Tuning an antibody Fv against a Chitinophaga helix-turn-helix protein

A tyrosine, the only one in the site considered here, lies in a short loop between two helices. It belongs to the target, a helix-turn-helix protein from Chitinophaga, whose sequence below may represent just one domain. Every structure and every effect on binding described here is inferred by computation, and none has been observed experimentally.

Target sequence: MAGKKSEKLDQEYYKRLGKRIKDLRISAGYKNADFFAYDHGIGRSQYSEYERGKDMRLSTLRKLAVAHGITVDVLLKGLA

Starting Fv: VH: QVQLQQSGPELVRPGASVKMSCKASGYNFIFNGMHWVKQRPGQALEWIGMIHTRSGRTTLNQKFRGKATLNVDKSSNTAYMQLSSLTSEDSAVYYCARSFQGLNYWGQGTTLTVSS VL: DIQMTQSPASLSASVGETVTITCRASENIEEYLTWYQQKQGKSPQLLVYNANKLAEGVPSRFSGSGSGTQFSLKINSLQPEDFGGYFCQHSKDTPRTFGGGTKLEVK

The predicted pose of the binder on its target:
């Protein structure tokens, strides 16, 4: 019971993060997610999954922050 | 602090070409795309295109294909736009703007006057 | 191309009034709608991104709303510095088309 509620809260957070990184990609001028992933050294199939709420490694999170010229704390601000 | 410094006003004759610049400072130039926008006096803004400053990949409004060419020089943190085959319709103020959550910083504009 | 129809083209109002400017997209643009303010002789300045998120430093009397094809910018309790031009822009697709603009003038 408690583990099921915790998993749901985690998934909701990952979806909010995925939406954030999609919004940032669109703002950066990348209509095509594959071009964004290619230009920033992120696996193309993995990247589309991150936008949809897949959990990611810290190293990927740092790449996304660098790709947008921000720090990780700025990338995550307001998602909790 | 982010600044976009554009080159000075240009007065040119029809048929000529012009190249304007937009020098960026206060952020890492290769992280944000650079957009170019046209505004004729008293008119709406018109999106020309953008350049992904890291890769050099461009996306142009089809209306400006053959008219505008976008480039960057990463070593000087400068974006360039060349306009060719100038006519009086090209007389306008041209802005560069940095893209991050919208066009959040704009240059001061370069005024182009095309006169016979 | 996605067309942005902005209305009204001009609007007269007094300090302290509340005004609403609208922007309609010819296609679904989700929330990828941005509002700019441009004062006479100056560069545009970002007000709202992603339909309803205020840019840094923008007063809370500004608010954006809408999604899909219908969007609004509301300015509560107009201040003297709020008079000027307002433009919407979509970022859903290429070209990133602007609306025709709204000139907000003091009555």
């Amino acid at each position: 019971m408690a583990g099921k509620k915790s998993e749901k809260l985690d998934q909701e957070y990952y979806k909010r993060l995925g939406k954030r990184i999609k919004d940032l990609r669109i703002s950066a001028g990348y209509k095509n997610a594959d071009f964004f992933a290619y230009d920033h050294g992120i696996g193309r199939s993995q990247y589309s999954e991150y936008e949809r709420g897949k959990d990611m490694r810290l190293s990927t999170l740092r790449k996304l922050a660098v790709a947008h010229g921000i720090t990780v704390d700025v990338l995550l601000k307001g998602l909790a | 602090q982010v600044q976009l410094q554009q080159s000075g006003p240009e007065l040119v004759r029809p048929g000529a070409s012009v190249k304007m610049s937009c020098k960026a400072s206060g952020y890492n130039f290769i992280f944000n795309g650079m957009h170019w926008v046209k505004q004729r006096p008293g008119q709406a803004l018109e999106w020309i295109g953008m350049i992904h400053t890291r890769s050099g990949r461009t996306t142009l409004n089809q209306k400006f294909r053959g008219k505008a060419t976008l480039n960057v020089d990463k070593s000087s943190n400068t974006a360039y736009m060349q306009l060719s085959s100038l006519t009086s319709e090209d007389s306008a103020v041209y802005y560069c703007a940095r893209s991050f959550q919208g066009l959040n910083y704009w240059g001061q504009g370069t005024t182009l006057t095309v006169s016979s | 191309d996605i067309q942005m129809t902005q209305s009204p083209a001009s609007l007269s109002a007094s300090v302290g009034e509340t005004v609403t400017i609208t922007c309609r997209a010819s296609e679904n643009i989700e929330e990828y709608l941005t509002w700019y303010q441009q004062k006479q002789g100056k560069s545009p300045q970002l007000l709202v991104y992603n339909a309803n998120k205020l840019a840094e430093g923008v007063p809370s009397r500004f608010s954006g709303s809408g999604s899909g094809t219908q969007f609004s910018l509301k300015i509560n309790s107009l201040q003297p510095e709020d008079f000027g031009g307002y433009f919407c822009q979509h970022s859903k697709d290429t070209p990133r088309t602007f609306g025709g603009g709204t000139k907000l003038e003091v009555k």

Binder residues are marked VH or VL and numbered sequentially along each chain, without an antibody numbering scheme. Each round alters the template, meaning the best design so far, and is compared with it. The first template is the starting Fv, which has no reliable modelled position on the target.

Round 1. VH Gln101 sits in CDR-H3, with no dependable target contact. What follows from VH Gln101Lys, which trades a neutral amide for a positive charge? Prediction: The change is expected to reduce affinity, so the template stays. The variant's position is also uncertain, leaving no contacts to explain the loss.

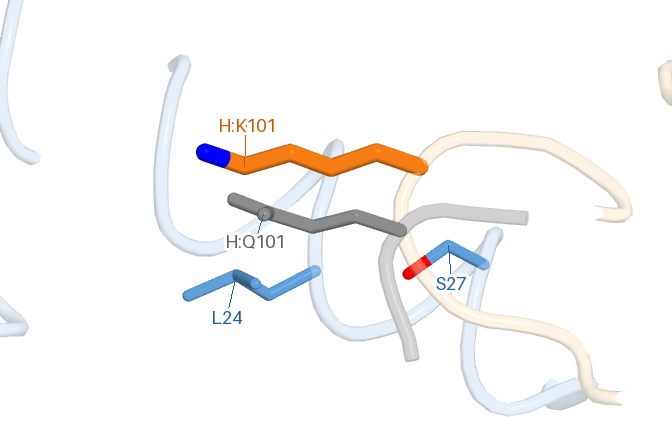
VH Gln101Lys with target Leu24 and Ser27; in close-ups the old side chain is gray, the new one orange and the target's residues blue. The close-ups each come from a single predicted structure, whose polar contacts are dashed; only those that persist from model to model count as bonds in the text.

Round 2. VL Tyr32, in CDR-L1, has no established partner on the target. How does VL Tyr32Thr fare, keeping a hydroxyl but dropping the ring? Prediction: Predicted affinity is lower, and the tyrosine stays. Threonine has much less reach and surface, though without a settled pose that explanation is only a guess.

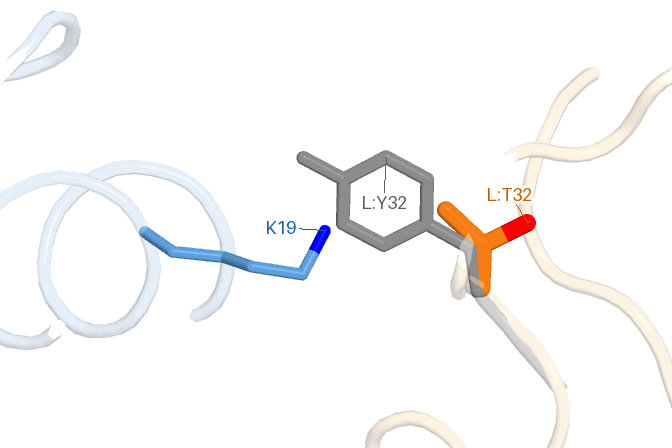
VL Tyr32Thr with target Lys19, the old binder overlaid on the new pose.

Round 3. What about VL Tyr32Phe, which keeps the ring of this still unplaced residue and removes only its hydroxyl? Prediction: This change is expected to reduce affinity too and is discarded. The docking remains unresolved, but the two results together suggest that neither a ring nor a hydroxyl alone replaces tyrosine.

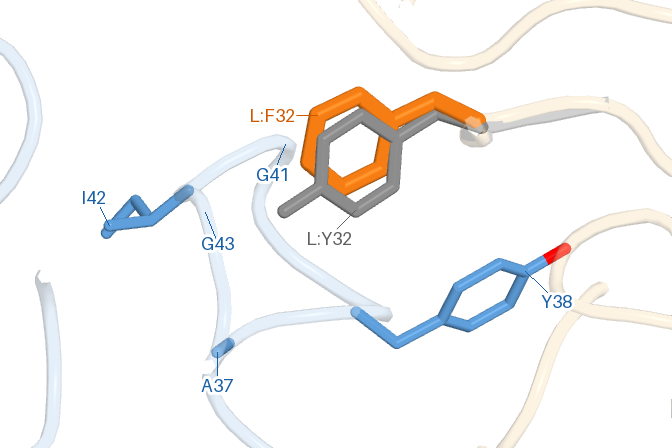
VL Tyr32Phe with target Ala37, Tyr38 and Gly41 to Gly43, the old binder overlaid on the new pose.

Round 4. VH Phe31 (CDR-H1), VH Phe100 (CDR-H3) and VL Asn50 (CDR-L2) have no known contacts. What happens when VH Phe31Tyr and VH Phe100Tyr add hydroxyls while VL Asn50Gly removes a side chain? Prediction: The combination has lower predicted affinity and is set aside. No trustworthy pose emerges, and the loss cannot be assigned to any one change.

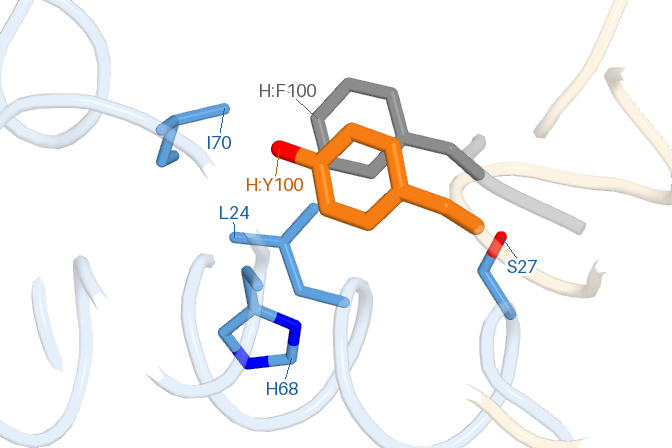
VH Phe100Tyr with target Leu24, Ser27, His68 and Ile70.

Round 5. What is the joint effect of VH Phe31Tyr, VH Gln101Met and VL Tyr32Ile, at three positions without defined partners? The first adds polarity and the others remove it. Prediction: Together they are expected to reduce affinity, and none is kept. The Fv is still not placed with confidence, so the cause is unclear.

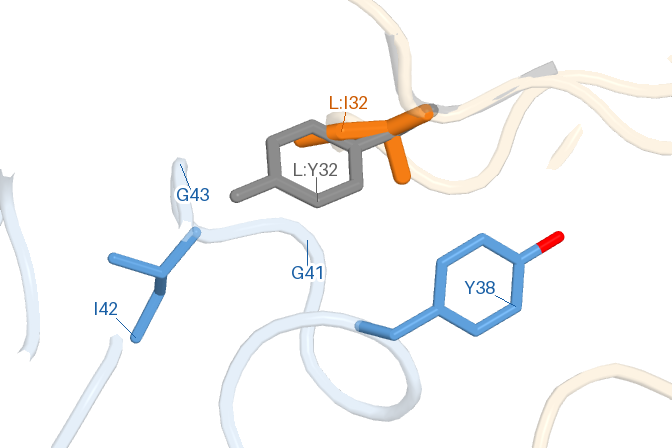
VL Tyr32Ile with target Tyr38 and Gly41 to Gly43, the old binder overlaid on the new pose.

Round 6. VH Phe31Trp and VL Tyr32Trp enlarge two rings, while VL Arg96Gln removes a charge from CDR-L3. None of the old residues has a reliable contact. How does this set compare? Prediction: Predicted affinity is lower, leaving the template unchanged. The extra aromatic surface yields no definite interface, and the three effects cannot be separated.

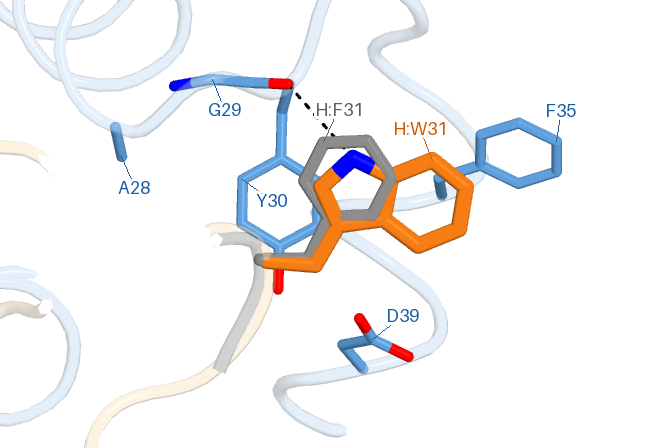
VH Phe31Trp with target Ala28 to Tyr30, Phe35 and Asp39, the old binder overlaid on the new pose.

Round 7. VH Arg54Gly (CDR-H2) and VL Asp93Ser (CDR-L3) each remove a charge, and VH Phe100Met swaps a ring for a flexible chain. With no firm contacts at these positions, what results? Prediction: The trio is expected to reduce affinity and is dropped. Its pose is too doubtful to show why.

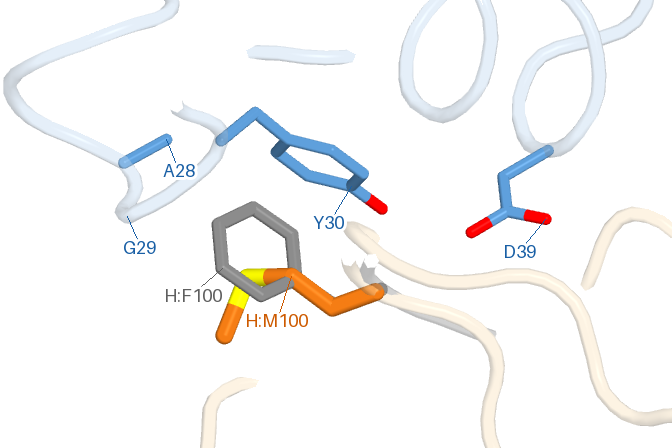
VH Phe100Met with target Ala28 to Tyr30 and Asp39, the old binder overlaid on the new pose.

Round 8. VL Ser91, in CDR-L3, has no assured contact. What does removing its small side chain through VL Ser91Gly do? Prediction: Predicted affinity is about the same, and the template keeps serine. The pose stays uncertain, and the serine side chain seems to contribute little in this setting.

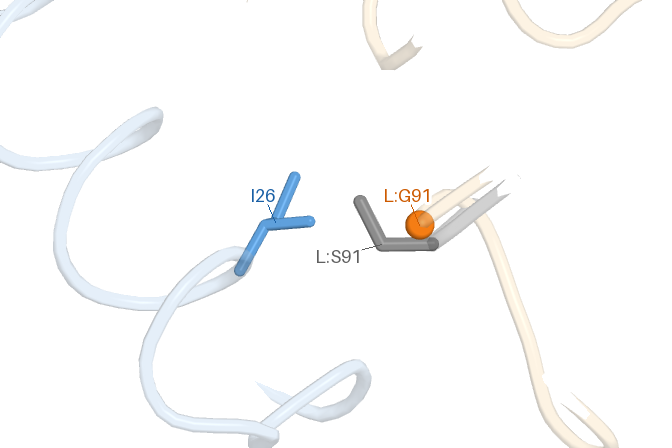
VL Ser91Gly with target Ile26.

Round 9. VL Tyr32 still has no identifiable partner. How does VL Tyr32Leu, with its branched, nonpolar side chain, compare? Prediction: Leucine is expected to reduce affinity and is not adopted. There is no credible interface to inspect, but all three single replacements tried here do worse than tyrosine.

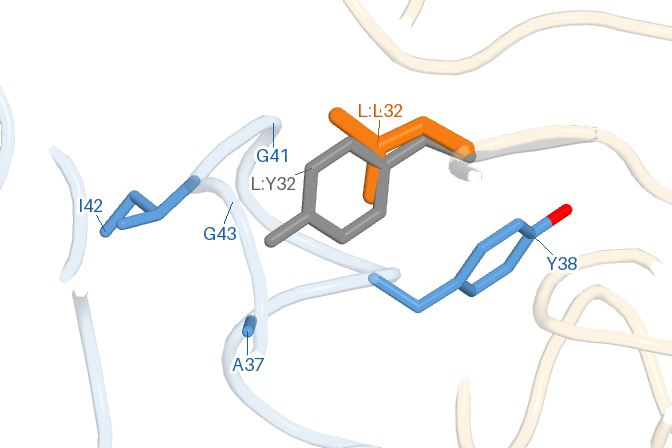
VL Tyr32Leu with target Ala37, Tyr38 and Gly41 to Gly43, the old binder overlaid on the new pose.

Round 10. The contacts of VH Phe31 remain undefined. What comes of VH Phe31Lys, which puts a charged chain in place of the ring? Prediction: With lysine, predicted affinity is lower, so phenylalanine remains. Lost nonpolar surface is one possible cause, which the unsettled pose cannot confirm.

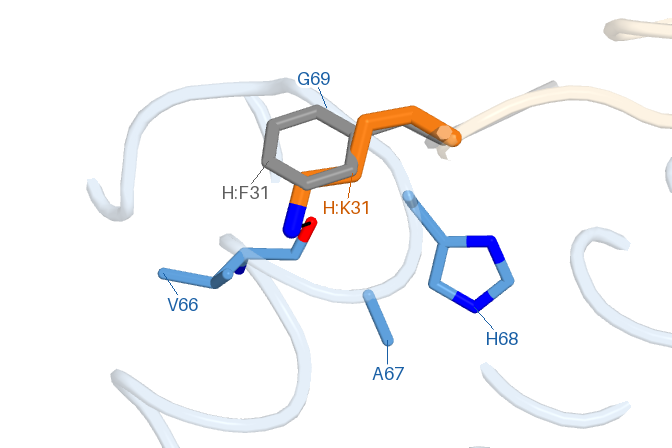
VH Phe31Lys with target Val66, Ala67, His68 and Gly69.

Round 11. VH Ser99, in CDR-H3, touches nothing that can be relied on. Does the methyl group added by VH Ser99Thr matter? Prediction: The change is expected to leave affinity essentially level and is not carried forward. No clear pose appears, and either small hydroxyl-bearing residue seems tolerable.

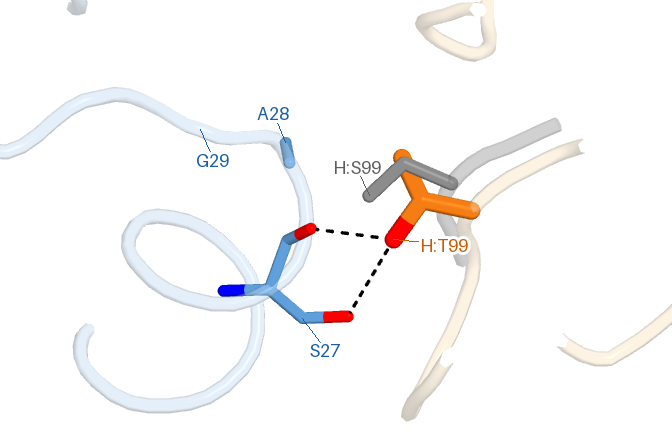
VH Ser99Thr with target Ser27, Ala28 and Gly29.

Round 12. Its neighbour VH Phe100 is likewise unplaced. What does VH Phe100Asn do by substituting a small polar amide? Prediction: Predicted affinity is lower, and the template stands. Asparagine offers less hydrophobic surface, but no dependable contacts link that to the result.

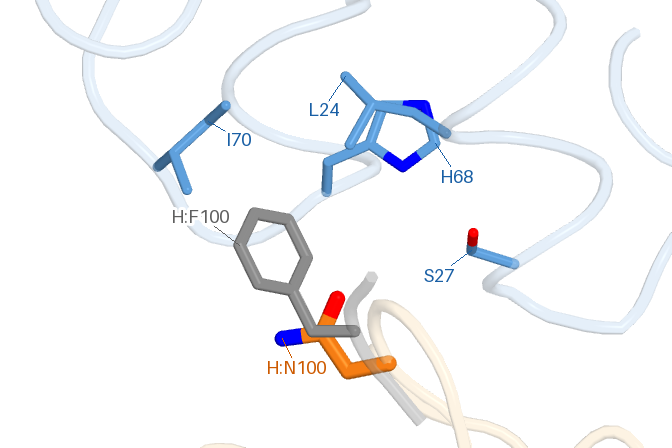
VH Phe100Asn with target Leu24, Ser27, His68 and Ile70.

Round 13. VL Glu30, in CDR-L1, has no confirmed partner. What is the effect of reversing its charge with VL Glu30Arg? Prediction: The reversal is expected to reduce affinity, so glutamate is retained. The pose is again unreliable, although a positive charge might be unwelcome at a site with several lysines.

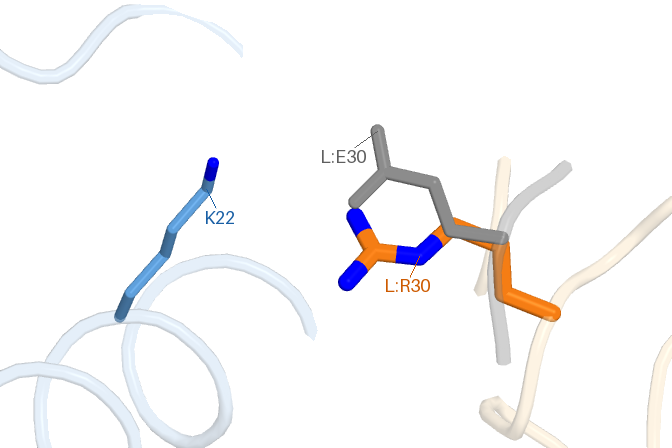
VL Glu30Arg with target Lys22.

Round 14. VH Phe100 still lacks defined contacts. How does the Fv respond to VH Phe100Gly, which deletes the side chain and loosens the backbone? Prediction: This variant has lower predicted affinity and is passed over. Its docking is unresolved, but the glycine and asparagine results both suggest that the ring is useful.

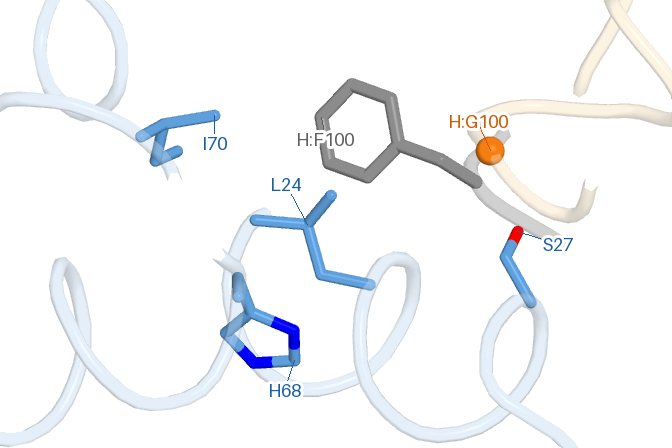
VH Phe100Gly with target Leu24, Ser27, His68 and Ile70.

Round 15. VH His52, in CDR-H2, has no dependable contact. What follows when VH His52Ile replaces its polar ring with a branched hydrocarbon? Prediction: The change is expected to enhance affinity, and this design becomes the template. The Fv now takes a well-defined position, with VH Ile52 resting against target Gly29 and Tyr30. A nonpolar side chain probably suits this loop, where glycine allows a close approach and tyrosine offers a broad surface.

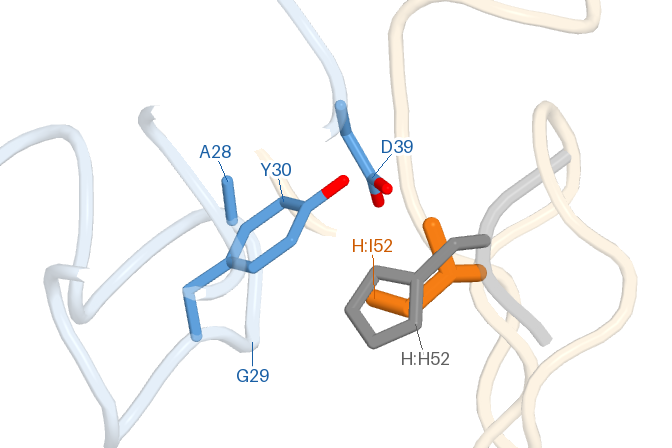
VH His52Ile with target Ala28, Gly29, Tyr30 and Asp39.

Round 16. In the new template, VL Tyr32 hydrogen-bonds to target Asp23 and lies against both Asp23 and Ile26. What does VL Tyr32Leu do in this context? Prediction: Predicted affinity is much lower, and tyrosine stays. The well-defined pose is lost. Tyrosine probably serves by combining a ring for packing with a hydroxyl that can reach the aspartate, a pairing that leucine, threonine and phenylalanine all lack.

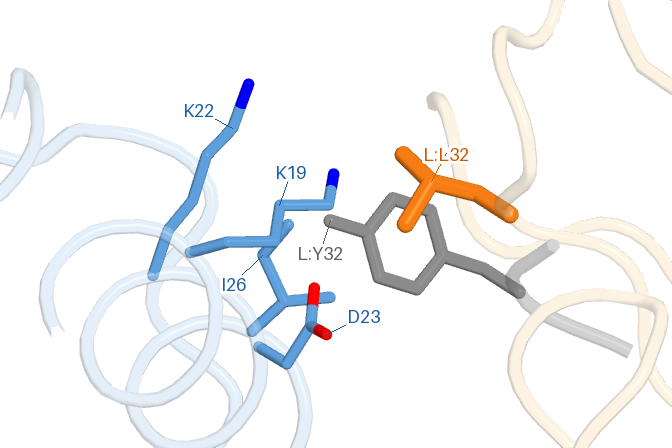
VL Tyr32Leu with target Lys19, Lys22, Asp23 and Ile26.

Round 17. VH Asn32 (CDR-H1) has no steady target contact, and VL Ser91 only grazes target Ile26. VL Glu31 (CDR-L1) forms a salt bridge with target Lys19 but sits near the like charge of target Asp23. What do VH Asn32Arg, VL Glu31Trp and VL Ser91Ile do together? Prediction: They are expected to enhance affinity, and all three enter the template. VH Arg32 hydrogen-bonds to the backbone of target His68. VL Trp31 gives up the salt bridge, lies along Lys19 and Asp23, and hydrogen-bonds to Asp23, while VL Ile91 fits against target Ile26 and Ser27. Longer reach, relief of charge repulsion and fuller packing may each help, but their shares are unknown.

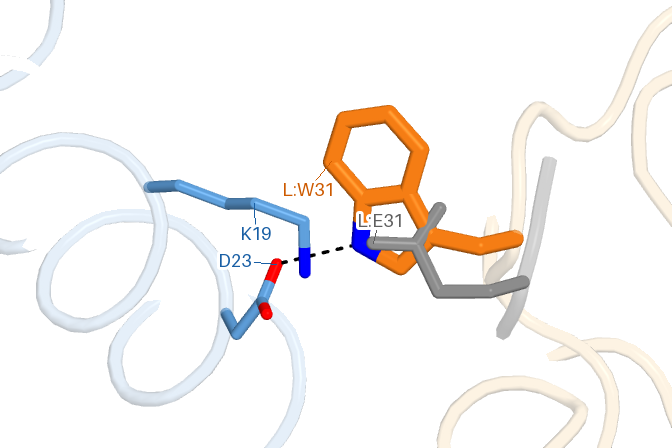
VL Glu31Trp with target Lys19 and Asp23.

Round 18. VL Arg96 hydrogen-bonds to the backbone of target Ile26. What happens when VL Arg96Glu shortens this side chain and reverses its charge? Prediction: Predicted affinity is much higher, and the change is kept. VL Glu96 lies against target Lys31 and forms a salt bridge with it. VL Thr94 now touches that lysine too, and VL Ile91 gains a backbone hydrogen bond to it. Besides the arginine's bond, the design loses a salt bridge from VL Asp93 to Lys31 and a hydrogen bond from VH Ser99 to the backbone of target Ser27. The likely reason for the gain is that an acid draws Lys31 into CDR-L3, where arginine would repel it.

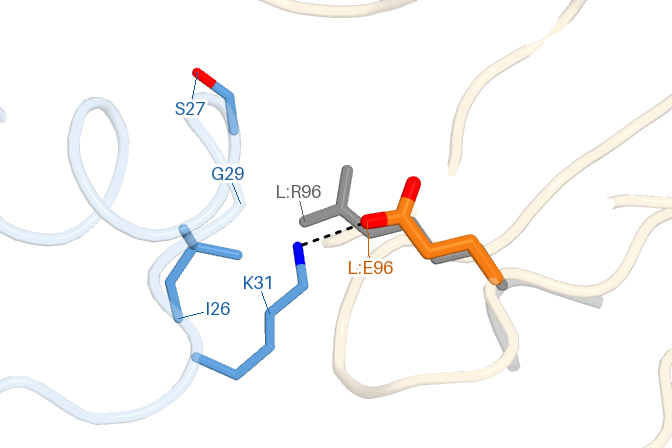
VL Arg96Glu with target Ile26, Ser27, Gly29 and Lys31.

The best design overall is that of round 18, carrying VH Asn32Arg, VH His52Ile, VL Glu31Trp, VL Ser91Ile and VL Arg96Glu. Its predicted affinity is far higher than that of the starting Fv, and its interface is modelled with confidence.

Final Fv: VH: QVQLQQSGPELVRPGASVKMSCKASGYNFIFRGMHWVKQRPGQALEWIGMIITRSGRTTLNQKFRGKATLNVDKSSNTAYMQLSSLTSEDSAVYYCARSFQGLNYWGQGTTLTVSS VL: DIQMTQSPASLSASVGETVTITCRASENIEWYLTWYQQKQGKSPQLLVYNANKLAEGVPSRFSGSGSGTQFSLKINSLQPEDFGGYFCQHIKDTPETFGGGTKLEVK

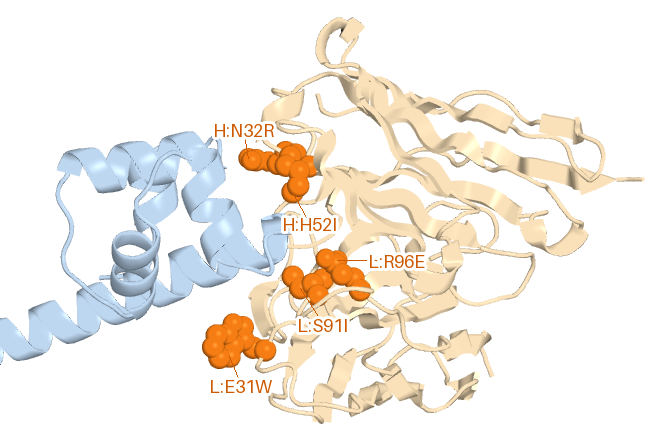
The final complex, with the target pale blue, the binder pale orange and the side chains that differ from the start as orange spheres.

What does this target want from a binder? The predictions most clearly favor three features, each supported by a single change: an acid at VL 96 for target Lys31, a nonpolar isoleucine at VH 52 against target Tyr30, and tyrosine at VL 32 for target Asp23 and Ile26.

They also favor keeping VL Glu30, which pairs with target Lys22 in the final model, and two phenylalanines: VH Phe100 against target Leu24 and Ile70, and VH Phe31 against target Gly69. VH Gln101 touches target Leu24 and makes a backbone hydrogen bond to Ser27, while VH Arg54 rests on target His40. Tryptophan at VL 31, isoleucine at VL 91 and arginine at VH 32 are supported only as a group.

The predictions argue against arginine at VL 96 and against stripping the ring or hydroxyl from VL Tyr32. More tentatively, since these variants had no reliable pose, they disfavor a positive charge at VL 30, VH 31 or VH 101, and a small or polar replacement for VH Phe100. Overall they favor acids facing target Lys22 and Lys31, hydrogen-bonding rings over Asp23, and nonpolar side chains on Leu24, Ile26, Tyr30 and Ile70.